# A helical minibinder against a STAS/SEC14 domain

The target was a STAS/SEC14 domain-containing protein from Gammaproteobacteria, possibly represented by a single domain. Its binding site combined aromatic and aliphatic side chains from helices and strands with loops bearing several acidic residues.

Target sequence: MPFEYSIRYEEPLIRVKVTGSPDYLSTDRLWRDIVAACQKHDCLTVLGESNTEKWTHEDAYDHAPIFEAAGMSSRYRVAWVEANATARETIKLAETVVNNRDVVTGRIFSSLAEAKRWLAEESA

Starting binder sequence: SNSNLGGGMAAFFLAQQIARILMRAAERASDPEFLRASYDRILELMRRQGFDSESFTYEDFLELVRKVEELQRANQ

Predicted structure:
């Protein structure tokens, strides 16, 4: 399944919708485009949506170079909604491994309403 | 605090990478060499992205694999 995405400014958020299976190059392109849209609209809040139909055999890849190249920083806040329940719950389990940090600028949510609320609480 | 490689976004995407590894490990949970390799890969990804990997034990990993097996069974 080809990786496709759309990025739109829907005041006060950058809305991102993704489908398909990304690889390193497509993920790199996605985040460069997200940051470009954020800069164009002077917006640091991003709401992403995905529905991962099936986990593929593609290898996990390191996102750190992608974020550095795109210019991501702790000033960005990202909320993500994953519609696939197994994928969403597995990500929540994985977050217990990494979410013992004090700084939280990206989170996964079960609904758009919760995601929008969280983004609004600290966008000022 | 994180290494600040894209702020807190590193944590979110690391969790996705770990989730992919956990789901594959749950599919092959009867293969001890695959389980060990999966755990080692999680540690390497955490280390590369500046996260503390030393508090995440193999026993912790196996418990997560068991939980993912339950999630996959529930969605059959």
């Amino acid at each position: 399944m080809p990786f496709e995405y759309s990025i739109r400014y829907e005041e006060p958020l950058i809305r991102v919708k993704v489908t398909g299976s990304p690889d390193y190059l497509s993920t790199d392109r996605l985040w460069r485009d997200i940051v470009a849209a954020c800069q164009k609209h002077d917006c640091l809040t991003v709401l992403g949506e995905s529905n991962t139909e099936k986990w593929t055999h593609e290898d996990a890849y390191d996102h750190a170079p992608i974020f550095e190249a795109a210019g991501m920083s702790s000033r960005y806040r990202v909320a993500w909604v994953e519609a696939n329940a197994t994928a969403r719950e597995t990500i929540k389990l994985a977050e217990t491994v990494v979410n013992n940090r004090d700084v939280v600028t990206g989170r996964i949510f079960s609904s758009l309403a919760e995601a929008k609320r969280w983004l609004a609480e600290e966008s000022a | 605090s994180n290494s600040n490689l894209g702020g807190g976004m590193a944590a979110f995407f690391l969790a996705q990478q770990i989730a992919r590894i956990l789901m594959r490990a749950a599919e092959r949970a009867s293969d001890p060499e695959f389980l060990r390799a999966s755990y080692d890969r999680i540690l390497e990804l955490m280390r590369r992205q500046g996260f503390d990997s030393e508090s995440f034990t193999y026993e912790d990993f196996l418990e997560l694999v068991r939980k993912v097996e339950e999630l996959q069974r529930a969605n059959q």

The 76-residue binder laid the first of its three helices along the site. All structures and outcomes were computational predictions, untested by experiment. Each mutant was made from, and compared with, the best design so far, called the incumbent.

## The periphery

The S1→D mutant had predicted binding on par with that of the starting design. Neither serine nor aspartate at the binder's N-terminus held a steady contact with the target, and the swap was not kept.

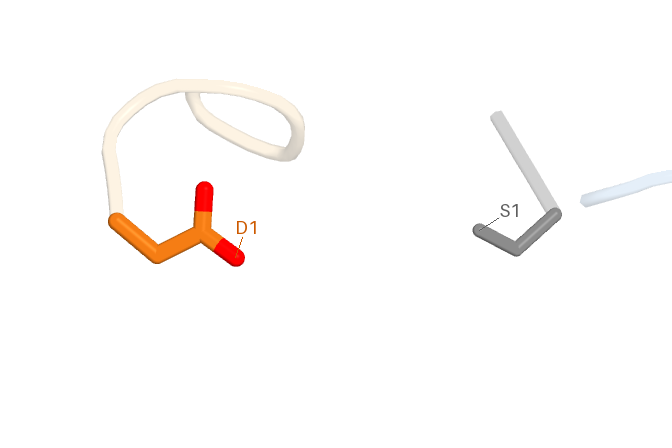
S1→D is shown with the old binder laid onto the new pose, the old side chain gray and the new orange; target residues, blue in other close-ups, are too distant to appear. These views use one predicted model apiece and draw its polar contacts as dashes; a bond that most other predictions lack is treated as absent in the text.

Carrying A11→L in helix 1, the binder probably bound no differently. Alanine had grazed target V98, whereas leucine rested against V98 and N100, but binder M9 lost its backbone hydrogen bond to target T105. The extra bulk seemed merely tolerated, and alanine stayed.

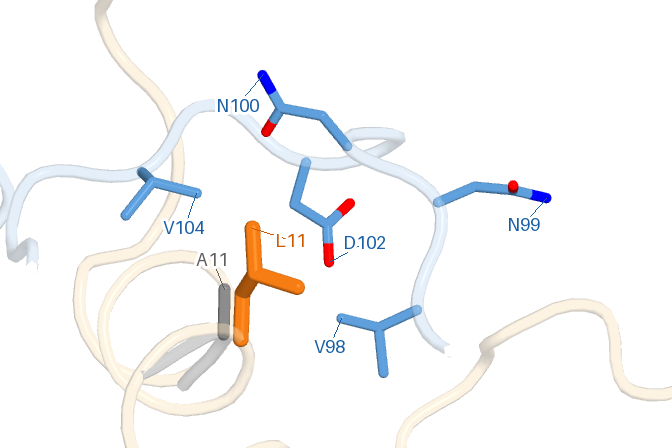
A11→L is shown with target V98, N100 and their neighbours.

Predicted affinity following D52→R was essentially unchanged. This binder loop position made no lasting target contact with either charge, which may explain its indifference. Aspartate was retained.

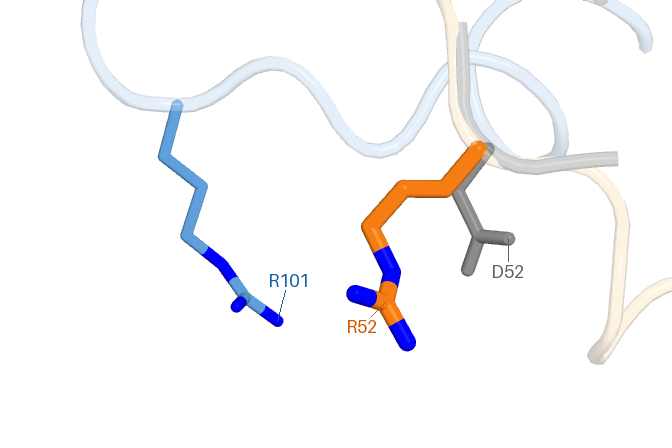
D52→R is shown near target R101.

The mutant combining S38→K and Q49→N in helix 2 had stronger predicted binding and became the incumbent. Lysine brushed target D59, where serine had made no steady contact, and asparagine preserved glutamine's hydrogen bond to target D62 with less packing. A positive charge beside this acidic loop may have helped, but neither swap was made alone.

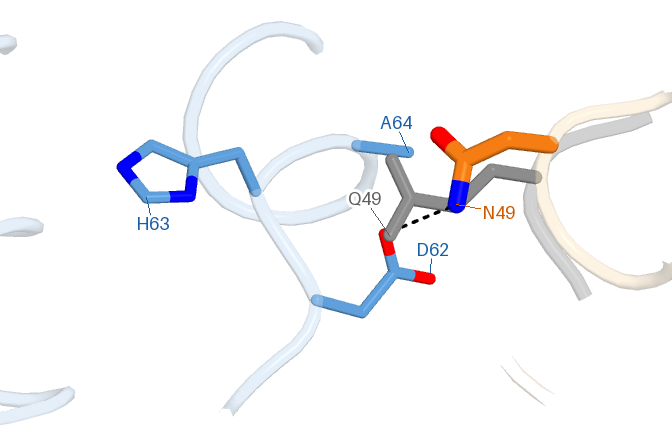
Q49→N is shown with target D62, H63 and A64.

## Helix 1 and the hydrophobic centre

With Q16→F, the binder was predicted to bind more strongly, and the swap was carried forward. Glutamine had lain against target I91; phenylalanine kept that contact and reached W80 on a target strand. An aromatic ring plausibly suited these nonpolar neighbours better than an amide, which is costly to bury without hydrogen-bond partners.

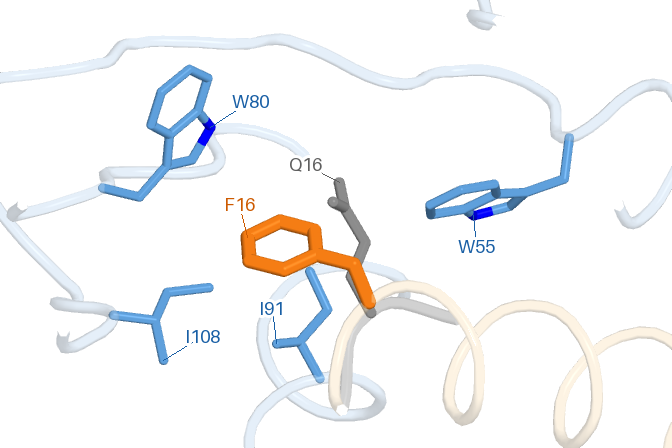
Q16→F is shown among target W55, W80, I91 and I108.

Modelled affinity following A19→M and R48→Q turned out lower. Methionine added target W55 to alanine's partners, T90 and I91, while glutamine in helix 2 leaned on target D62, which arginine had only skimmed. Methionine may have crowded a tight space, though the paired swaps left the cause uncertain. Both were dropped.

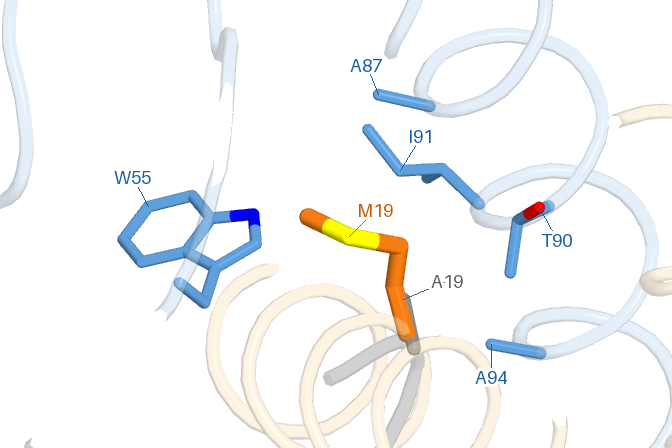
A19→M is shown with target W55, T90, I91 and their neighbours.

The F12→Y mutant had far weaker predicted binding than the incumbent. Phenylalanine had nestled against the target's strands at V78, W80, G106 and R107. Tyrosine kept W80 and R107 but exchanged V78 and G106 for I108. Its hydroxyl presumably fitted poorly there and shifted the ring.

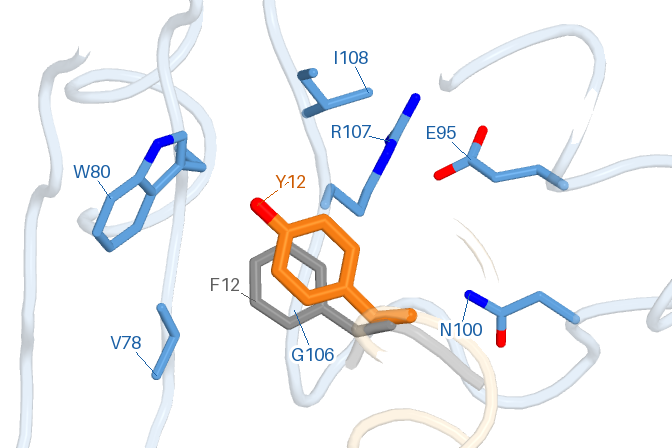
F12→Y is shown with target residues including V78, W80, G106, R107 and I108.

Carrying A19→I, the design was expected to be a far weaker binder. Like methionine, isoleucine reached target W55 while retaining T90 and I91. However, binder A15 lost target A94 and E95, and binder F16 lost target I91. Both swaps at position 19 were consistent with a small residue letting the helix sit close.

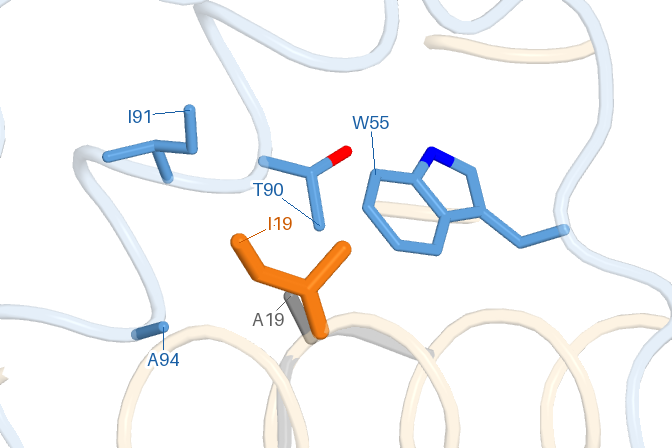
A19→I is shown with target W55, T90, I91 and A94.

Computed affinity after F13→A and Q17→E was lower. Phenylalanine had touched target W31 and F67, whereas alanine met H63 and F67. Glutamine had hydrogen-bonded to the backbone of target Y61 and H63; glutamate still bonded to both residues and packed more widely. Losing the ring against W31 was a plausible cost, as was adding negative charge near an acidic loop, but the two could not be separated.

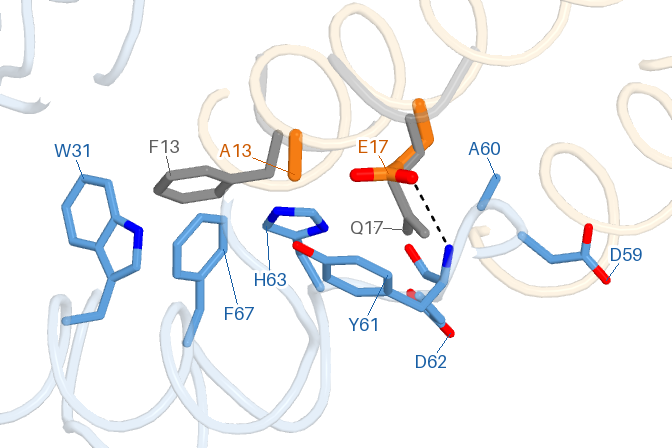
F13→A and Q17→E are shown with target W31, F67 and the stretch from D59 to H63.

The F16→W mutant was modelled to bind about as well as the incumbent. Tryptophan kept target W80 and I91 and added W55, while binder Q17 lost its bond to the backbone of target H63. Either aromatic ring apparently served, and phenylalanine remained.

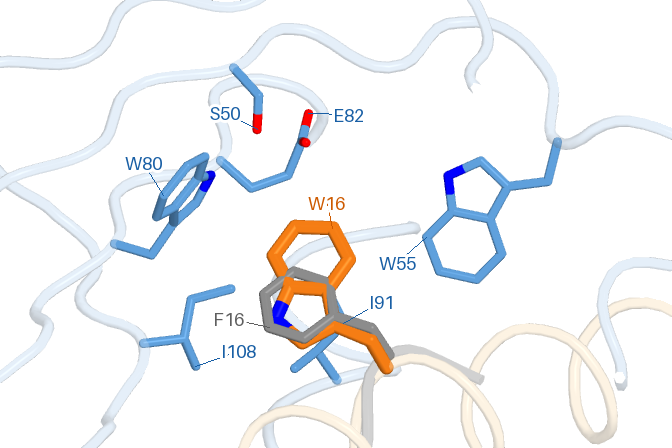
F16→W is shown with target residues including W55, W80 and I91.

With L22→E, the binder was predicted to bind far more weakly. Leucine had rested on target T90, but glutamate made only glancing contact with T90, A94 and V97. A carboxylate was probably ill suited to this largely nonpolar face of the target helix.

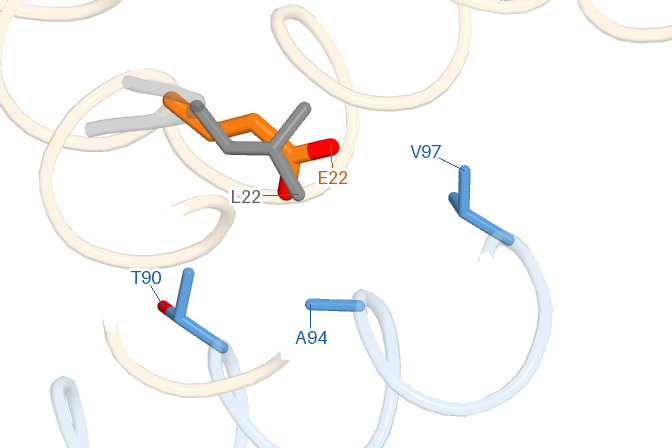
L22→E is shown with target T90, A94 and V97.

## The acidic loop and the flanks of helix 1

Predicted affinity following R41→L in helix 2 turned out higher, making this mutant the incumbent. Arginine had formed a salt bridge with target E58 and a hydrogen bond to the backbone of target A60. Leucine simply lay against A60, and binder G7 gained a distant backbone hydrogen bond to target D102. The lost polar bonds may have been worth little in competition with water.

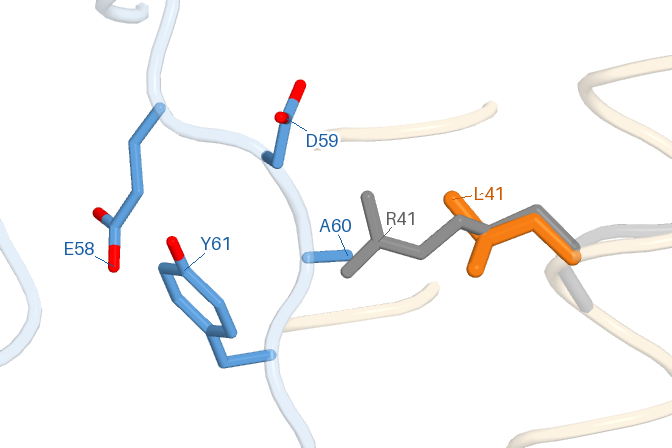
R41→L is shown with target E58, D59, A60 and Y61.

For the L14→F mutant, computed binding was far weaker than the new incumbent's. Both side chains met target V98, so that contact did not explain the drop. Binder L5 and G7, however, lost backbone hydrogen bonds to target S74 and D102 respectively, suggesting that the ring disturbed the seating of the binder's N-terminal end.

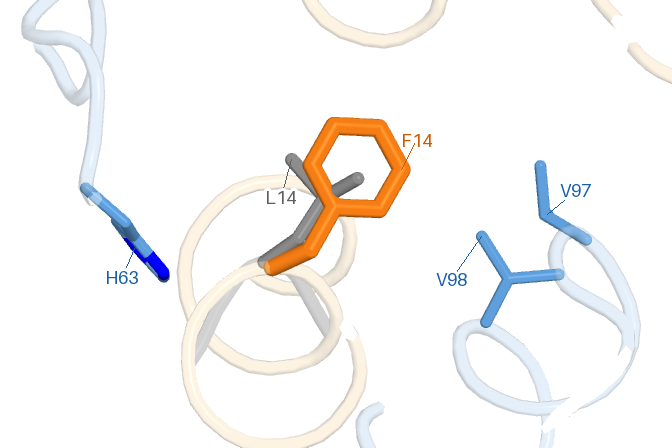
L14→F is shown with target H63, V97 and V98.

Carrying L22→Y, the design was expected to bind far more weakly. Tyrosine left leucine's partner, target T90, for A94 and V97, and binder L41 lost touch with target A60. Together with the glutamate result, this suggested a need for a moderately sized, nonpolar side chain.

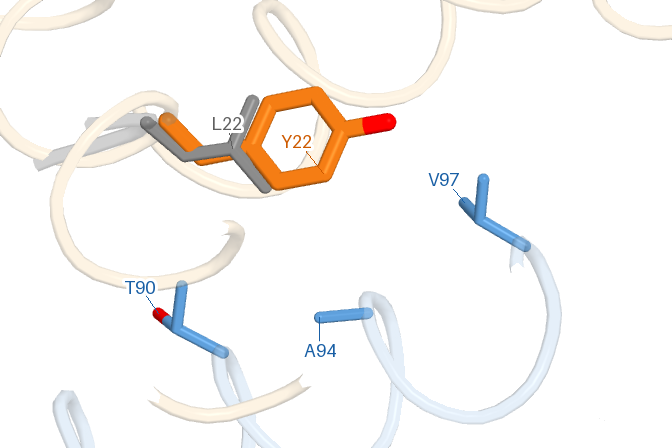
L22→Y is shown with target T90, A94 and V97.

Modelled affinity following the reversion N49→Q was about the same. Both amides hydrogen-bonded to target D62, and glutamine also touched target A64. Asparagine stayed, although its shorter length seemed unimportant in this background.

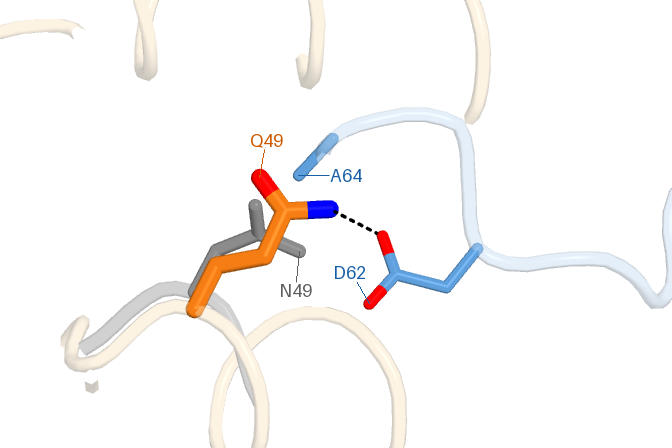
N49→Q is shown with target D62 and A64.

The mutant bearing F12→H and A15→R had far weaker predicted binding. Histidine hydrogen-bonded to the backbone of target G106 but gave up phenylalanine's contacts with V78 and W80. Arginine added target V98 to alanine's partners, A94 and E95. A polar ring in a hydrophobic recess, crowding at position 15, or both could have been responsible.

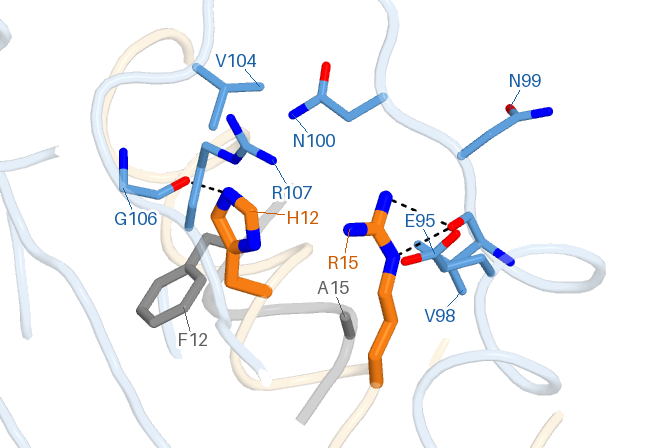
F12→H and A15→R are shown with target residues including E95, V98, V104, G106 and R107.

With L14→I, the design was modelled as a far weaker binder. Leucine had sat firmly against target V98, whereas isoleucine only brushed V98 and D62. As with phenylalanine here, binder G7 lost its bond to target D102. Since all three side chains were hydrophobic, leucine's shape appeared to matter.

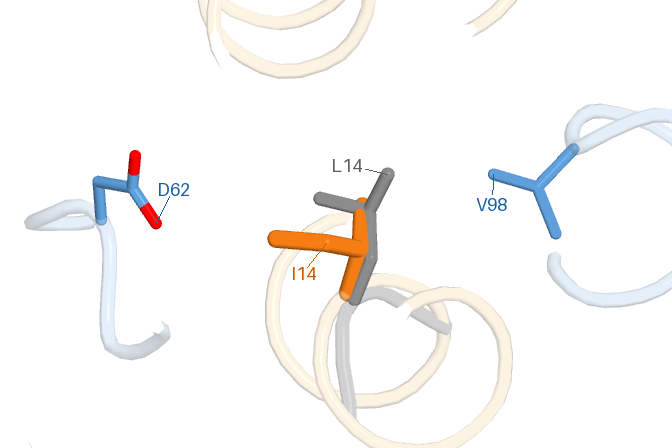
L14→I is shown with target D62 and V98.

Predicted affinity after R20→T came out lower, and arginine stayed. Threonine preserved arginine's contact with target W55 and added E58, so the contacts offered no clear explanation. Removing a positive charge near the acidic loop may have contributed.

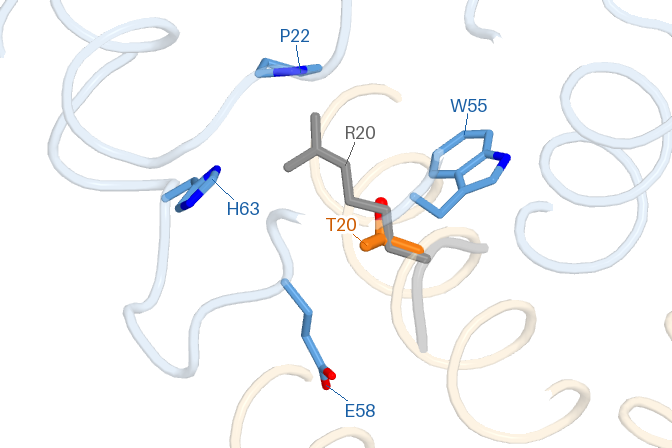
R20→T is shown with target P22, W55, E58 and H63.

## The interface as a whole

The best design carried S38→K, Q49→N, Q16→F and R41→L. It was predicted to bind far better than the starting design, through a confidently modelled interface.

Final binder sequence: SNSNLGGGMAAFFLAFQIARILMRAAERASDPEFLRAKYDLILELMRRNGFDSESFTYEDFLELVRKVEELQRANQ

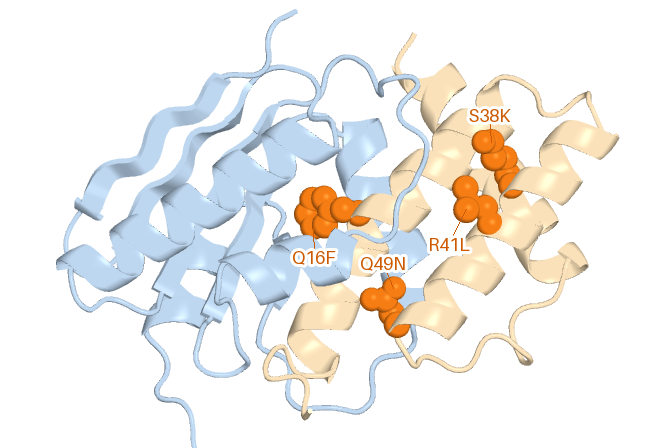
The final complex is shown with the target pale blue, the binder pale orange and the side chains that differ from the start as orange spheres.

The predictions favored a binder whose first helix presented aromatic rings to the target's hydrophobic centre: F12 against target V78 and W80, phenylalanine or tryptophan at position 16 against target W80 and I91, and probably F13 against target W31 and F67. Beside these, they favored binder L14 on target V98, binder L22 on target T90, and a small alanine at position 19 and perhaps 15.

Along the target's acidic loop, they favored leucine over arginine at binder position 41, arginine over threonine at 20, and possibly lysine at 38, while either amide served at 49. Charge changes at the noncontacting positions 1 and 52 made little difference. The swaps to avoid, by these predictions, were more polar rings at 12, added bulk at 19, an aromatic or β-branched residue at 14, and an acidic or large aromatic residue at 22.